# Side-chain changes in a minibinder against a YbjN domain-containing protein

The target was a YbjN domain-containing protein from Mycobacteriaceae.

Target sequence, possibly a single domain: MATLADRLAAVLAEVLAVDSEPDGALTVRHDGTLASLRVVPIADDLELVSLTQILGWDLPLTMTLRQRAAEQADLSQLGTVTLVEKDAESADAMLRYNFPGTGLTDDALRTLVLLVLAKGVDIRGVLTG

Starting binder: MFEKLIEKQEKEVVSELYRRYRKSNEKSSRKLIRLYHWFDVMRIKARVIMLKSGKKGEDFEEEEKKVEEYMQEEKKKLKEILKQ

Backbone model:
Amino acid sequence: MATLADRLAAVLAEVLAVDSEPDGALTVRHDGTLASLRVVPIADDLELVSLTQILGWDLPLTMTLRQRAAEQADLSQLGTVTLVEKDAESADAMLRYNFPGTGLTDDALRTLVLLVLAKGVDIRGVLTG
Amino acid sequence: MFEKLIEKQEKEVVSELYRRYRKSNEKSSRKLIRLYHWFDVMRIKARVIMLKSGKKGEDFEEEEKKVEEYMQEEKKKLKEILKQ
Repeated sequence: MATLADRLAAVLAEVLAVDSEPDGALTVRHDGTLASLRVVPIADDLELVSLTQILGWDLPLTMTLRQRAAEQADLSQLGTVTLVEKDAESADAMLRYNFPGTGLTDDALRTLVLLVLAKGVDIRGVLTG
Repeated sequence: MFEKLIEKQEKEVVSELYRRYRKSNEKSSRKLIRLYHWFDVMRIKARVIMLKSGKKGEDFEEEEKKVEEYMQEEKKKLKEILKQ
């Protein structure tokens, strides 16, 4: 039987540009954003699909950015929006989402990842617009 | 508490990588997102180790030691990657 990682890569390659990385991550591009996906074993019958999507690099760390990121984090139901502050003047913005992938159909995996990535694109528009 | 240590290490590593790669480009962006994600996974695994306690008696001390061992192994891998 194919592993969850193999299934994930195959399913996403049908609809996205997917790169398999040397460390086992999948890198995908969606509508101007970059995302990394990994399968994280938790228990014998539980594997998480972990998704991290960059919403913006080197954003000016202003009060407006902080307010918008906090608002989007409060509104988000599929993932956590965070700012990773690099110094007093800049941050990277990210969407992070983890979900149990064990037992999901290929269609469910595809749908959920695309839904999260699409939400990330919307949030990026709010943070950078 | 381990979450704060991971966050601090993440910030230091990311700052160093940005210093080396002052211009954004596709390959640097792929390395950065994978490094951010590696720290995310480390946070998840550390949490799982803590939650795997049989919350009976002093099992938390053993689980904390396992988390520390896991983090030390991950730090070694990170140092290898950064040496390049």

All structures and binding effects described here were predicted computationally, and none was measured.

## R to Y at position 30, K to Y at position 45

Predicted binding was weaker than for the starting design, which remained the incumbent, or best design so far. On the binder's second helix, Y30 hydrogen-bonded to target R29 but lacked the arginine's salt bridges to target D19 and E21. Binder Y45 gave up the lysine's contact with target V40. Either loss could have mattered.

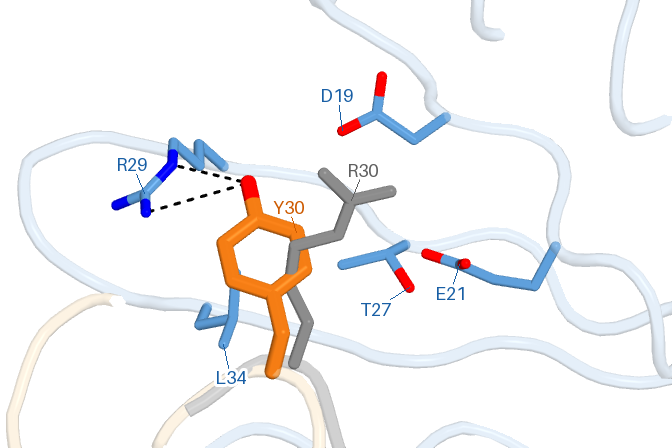
R to Y at position 30, with the old side chain gray, the new one orange and target residues, including D19, E21 and R29, blue. Each close-up shows one of several predicted models, with close polar atoms joined by dashes; the discussion ignores those that don't recur across predictions.

## R to H at position 34, I to H at position 44

This variant came out far behind in the prediction. Binder R34 had paired with target E21 and D23, a role that a shorter, mostly neutral histidine would probably fill poorly, while binder I44 had only grazed the surface. The new complex could not be modelled reliably, leaving the cause uncertain.

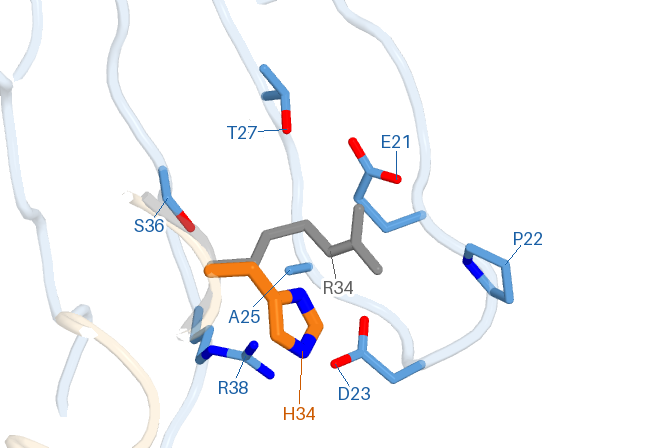
R to H at position 34, near target E21, D23 and R38.

## Y to W at position 18, E to W at position 26, D to H at position 40, V to K at position 41

These changes were predicted to weaken binding. Removing two acids cost the salt bridges to target R29 and R96, and the new lysine sat beside target R38. The binder plausibly became a poorer match for these positive charges.

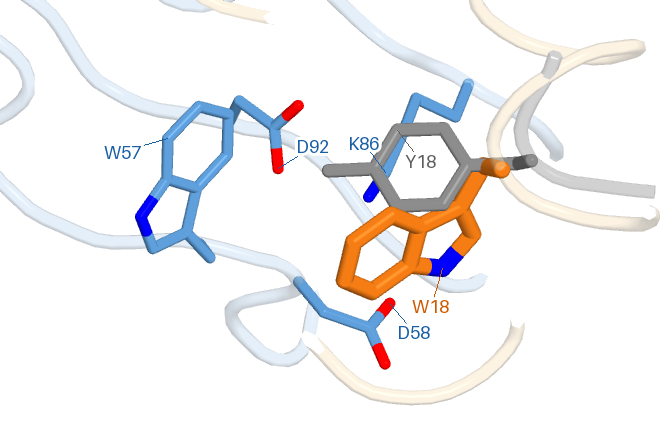
Y to W at position 18, near target D58, K86 and D92.

## Y to R at position 18, K to E at position 55

Predicted binding was stronger, and both changes were carried forward. On the binder's first helix, Y18 had hydrogen-bonded to target K86 and D92. Arginine formed salt bridges with target D58 and D92, which may have outweighed repulsion from K86. Binder position 55 made no stable contact in either form.

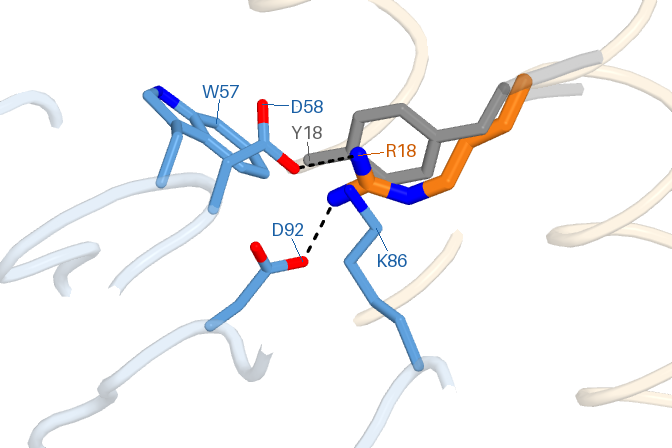
Y to R at position 18, near target D58, K86 and D92.

## H to Y at position 37, K to W at position 52

The pair was predicted to weaken binding greatly. Binder H37 had nestled against the target's strands, hydrogen-bonding to S36 and S50. Tyrosine lost those bonds, perhaps because it was too large. Binder W52 touched target A43 but lacked the lysine's bond to the backbone of target I42.

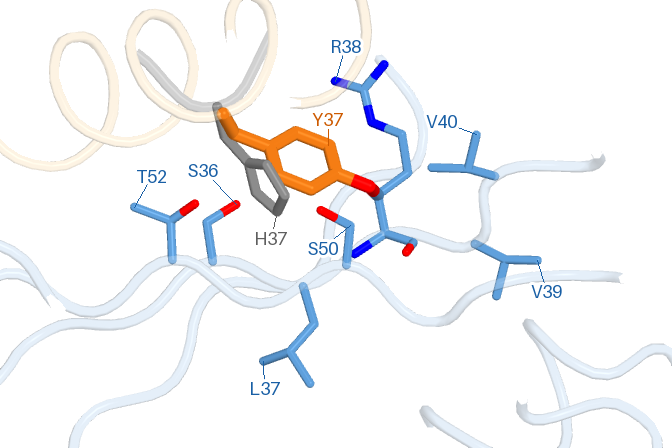
H to Y at position 37, near target S36, R38 and S50.

## E to M at position 26, R to I at position 34

The variant fell behind in the prediction. Methionine lost the salt bridge to target R29, and isoleucine, although still touching target E21, could not pair with it or with target D23. Hydrophobic side chains seemed poor substitutes on this charged surface.

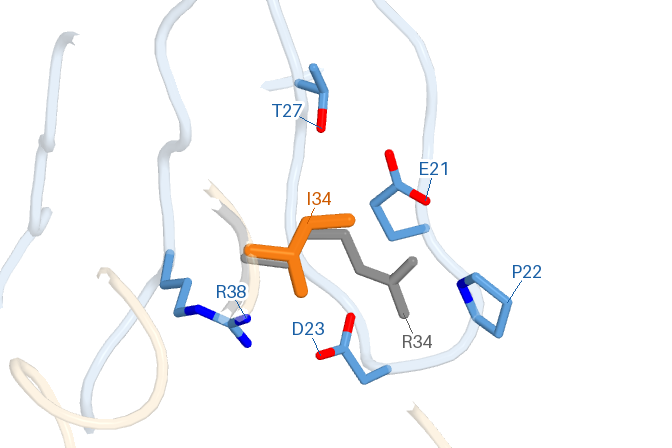
R to I at position 34, near target E21 and D23.

## E to S at position 26, S to A at position 29, D to R at position 40, V to T at position 41

Predicted binding was much weaker. Binder positions 29 and 41 kept their packing partners, but the salt bridge to target R29 disappeared. Arginine also put a positive charge beside target R96, probably turning attraction into repulsion.

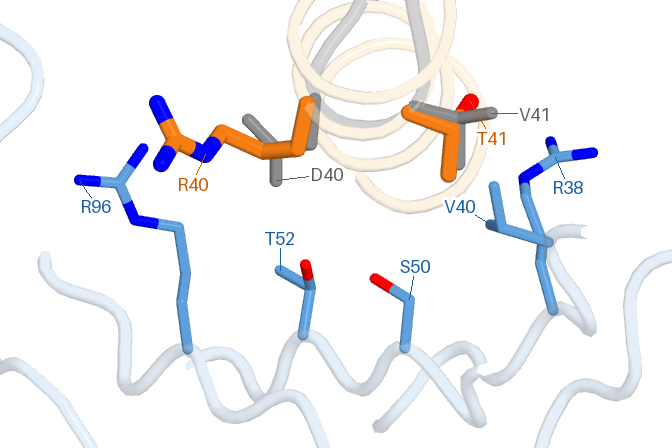
D to R at position 40 and V to T at position 41, near target V40 and R96.

## R to M at position 30, R to V at position 34, K to A at position 45, Q to Y at position 84

This combination came out far behind in the prediction, with no dependable placement of the binder. Losing both arginines that had faced target D19, E21 and D23 was a plausible cause, though no new contacts could confirm it.

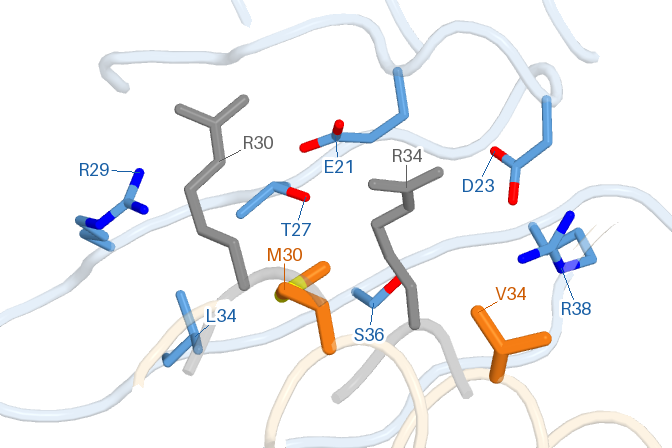
R to M at position 30 and R to V at position 34, near target E21 and D23.

## K to E at position 4, I to V at position 33, L to I at position 35, K to V at position 45

Predicted binding was essentially unchanged, and the incumbent stayed. The smaller binder V33 still reached target L34, A35, S36 and I54. Binder positions 4 and 35 had no lasting contacts, and looser packing between position 45 and target V40 appeared tolerable.

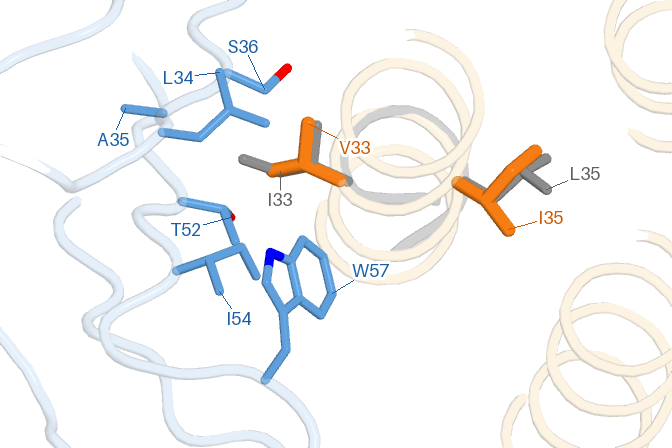
I to V at position 33 and L to I at position 35, with target L34 and I54.

## R to H at position 30, I to R at position 44

These changes were predicted to weaken binding sharply. Histidine offered a hydrogen bond to target E21 in place of salt bridges to D19 and E21. The new arginine lay against target N98, possibly too large or too charged for that partly hydrophobic site.

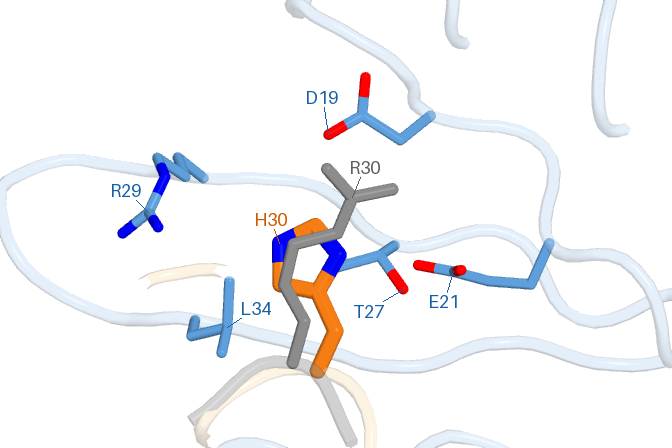
R to H at position 30, near target D19 and E21.

## S to R at position 24, I to V at position 33, H to N at position 37, Q to E at position 84

The variant came out ahead in the prediction and became the incumbent. In a binder loop, serine had only brushed target D58, whereas arginine formed a salt bridge with it and lay against target W57. Binder N37 hydrogen-bonded to target S50 and T52, suggesting that a compact polar group suited the site better than tyrosine had. Binder V33 also reached target T52, while E84 loosened its contact with target P22. No change could be credited alone.

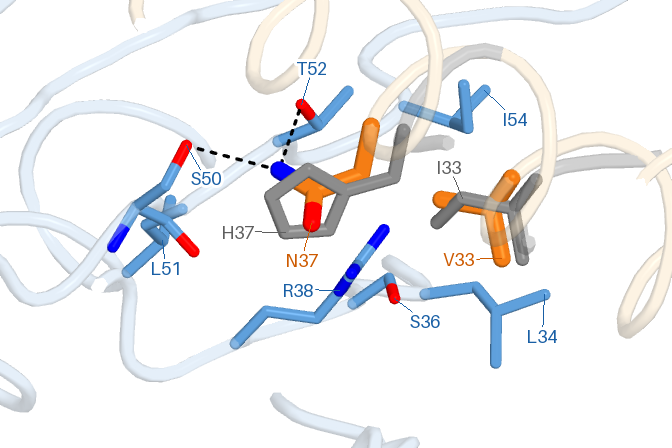
H to N at position 37 and I to V at position 33, near target S36, S50 and T52.

## S to D at position 15, W to R at position 38, V to I at position 41, K to V at position 45

These changes were predicted to strengthen binding, and all were kept. Where tryptophan had rested on target D23, binder R38 made a salt bridge, despite the target's own R38 nearby. The larger binder I41 extended its packing from target R38 and V40 to S50. Either could have helped, whereas binder D15 and V45 made little or no contact.

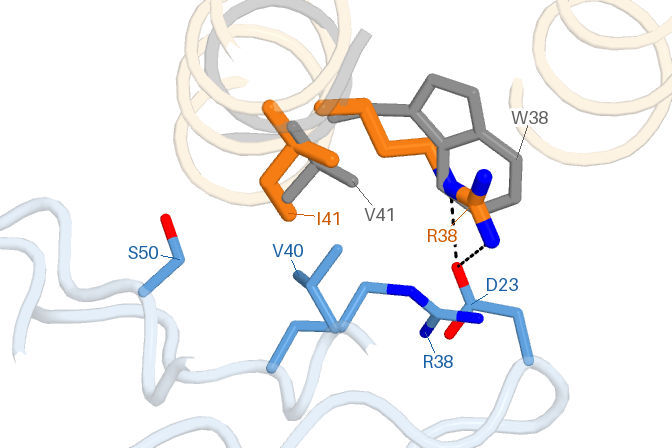
V to I at position 41 and W to R at position 38, near target D23, V40 and S50.

## R to Y at position 38, D to S at position 40, I to V at position 44, K to L at position 52

Predicted binding was weaker than for the new incumbent. Salt bridges to target D23 and R96 vanished, as did hydrogen bonds to target N98 and the I42 backbone, and valine scarcely reached the surface. The cost may have been shared among these losses.

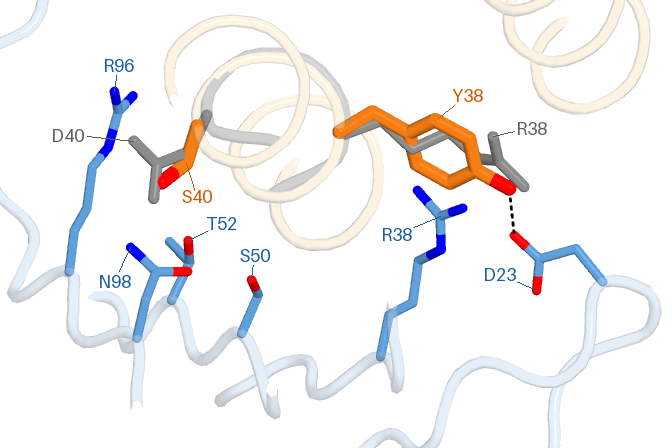
D to S at position 40 and R to Y at position 38, near target D23, R96 and N98.

## R to V at position 30, L to D at position 32, R to E at position 34, I to M at position 41

The prediction put this variant far behind. Both arginines' salt bridges were lost, and glutamate faced target E21 and D23, which presumably repelled it. Aspartate also replaced a hydrophobic partner of target W57, and methionine lost contact with target S50.

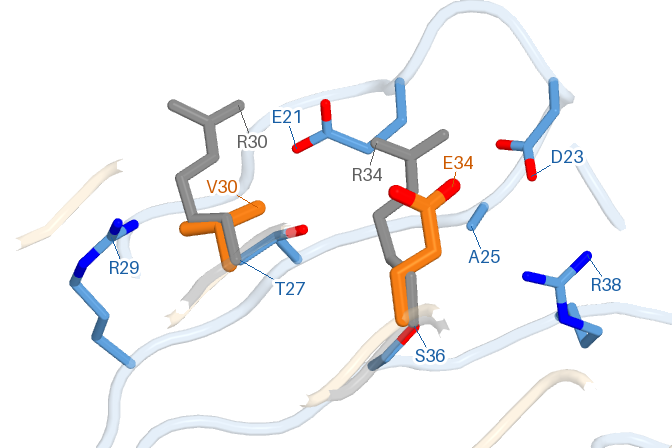
R to E at position 34 and R to V at position 30, near target E21, D23 and T27.

## S to Y at position 29, R to H at position 30, R to Y at position 38, K to I at position 52

Together these were predicted to weaken binding. Binder Y29 still met target W57, but the other changes removed salt bridges to target D19, E21 and D23 and the bond to the I42 backbone. This again suggested a need for positive charge opposite the acidic patch.

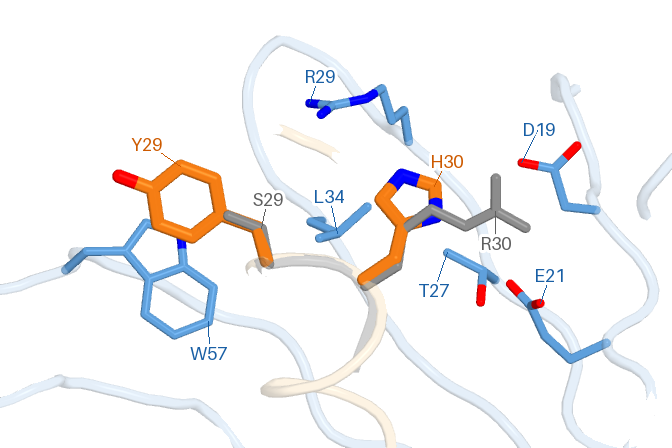
R to H at position 30 and S to Y at position 29, near target D19, E21 and W57.

## K to Q at position 11, E to M at position 26, R to K at position 34, I to L at position 41

Predicted binding was far weaker. Binder K34 and L41 preserved their predecessors' contacts, but the bond to the backbone of target K86 and the salt bridge to target R29 were lost, along with the pairing of binder R18 and target D92. The contacts did not clearly explain so large a drop.

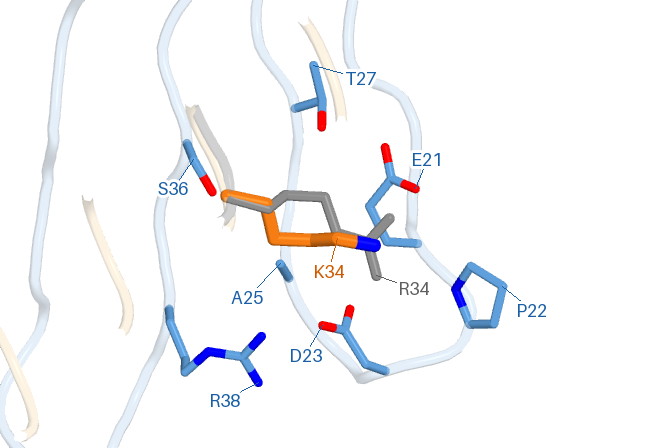
R to K at position 34, near target E21, D23 and A25.

## V to A at position 48, E to D at position 69

The variant came out level in the prediction and was not adopted. Alanine largely withdrew from target I42, suggesting that this contact mattered little. Position 69, on the binder's third helix, had no stable target partner.

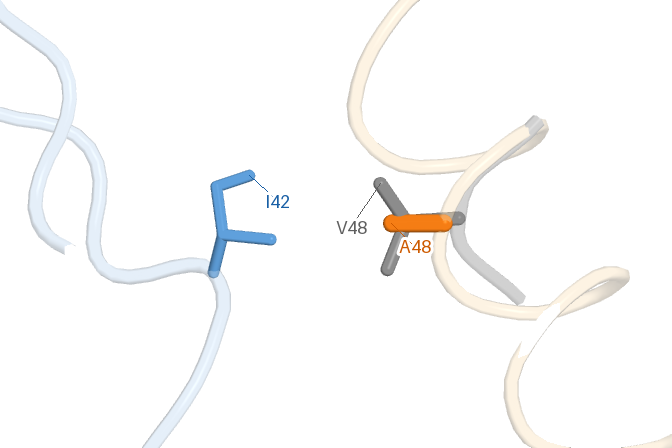
V to A at position 48, near target I42.

## D to T at position 40, E to A at position 80

Predicted binding hardly moved, so the incumbent remained. Threonine hydrogen-bonded to target R96 in place of the salt bridge, implying that a negative charge was not essential there. Binder position 80 stayed out of steady contact.

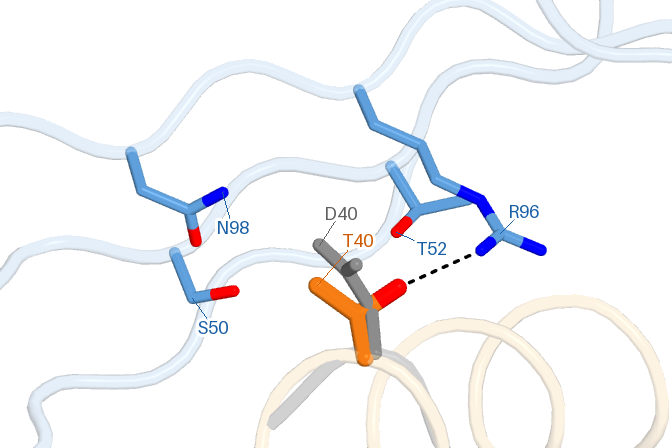
D to T at position 40, near target R96 and N98.

## E to D at position 26, A to V at position 46

Binding was predicted to be about the same, and neither change was kept. The shorter acid still paired with target R29, so charge seemed more important than length. Neither residue at binder position 46 engaged the target consistently.

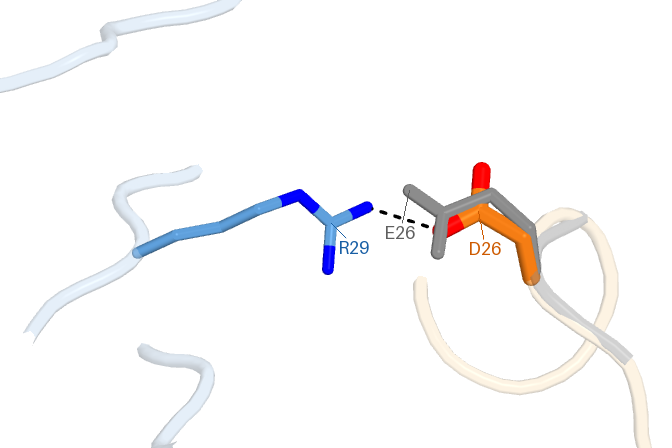
E to D at position 26, near target R29.

## The final design and what the predictions favored

The best design was the incumbent from the twelfth variant, and its predicted binding was far stronger than at the start, with a confidently modelled interface. Its new residues were D15, R18, R24, V33, N37, R38, I41, V45, E55 and E84.

Final binder: MFEKLIEKQEKEVVDELRRRYRKRNEKSSRKLVRLYNRFDIMRIVARVIMLKSGEKGEDFEEEEKKVEEYMQEEKKKLKEILKE

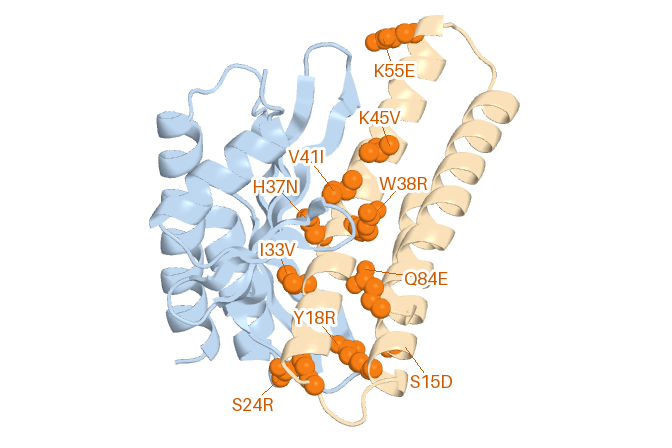
The final complex, with the target pale blue, the binder pale orange and side chains that differ from the start as orange spheres.

The predictions favored an interface carried mainly by the binder's second helix. At its center were branched hydrophobic residues at positions 33 and 41, a compact hydrogen-bonding residue at 37, and Y36, which was never varied. Around them, the predictions favored arginines at 30, 34 and 38 opposite target D19, E21 and D23, and at 18 and 24 near target D92 and D58. They also favored an acid at 26 for target R29, aspartate or threonine at 40 for target R96, and lysine at 52 for the backbone of target I42.

The predictions disfavored replacing binder R30 or R34, placing tyrosine at 37, or adding positive charge at 40, 41 or 44. Because every variant combined changes, these preferences for single positions remained inferences.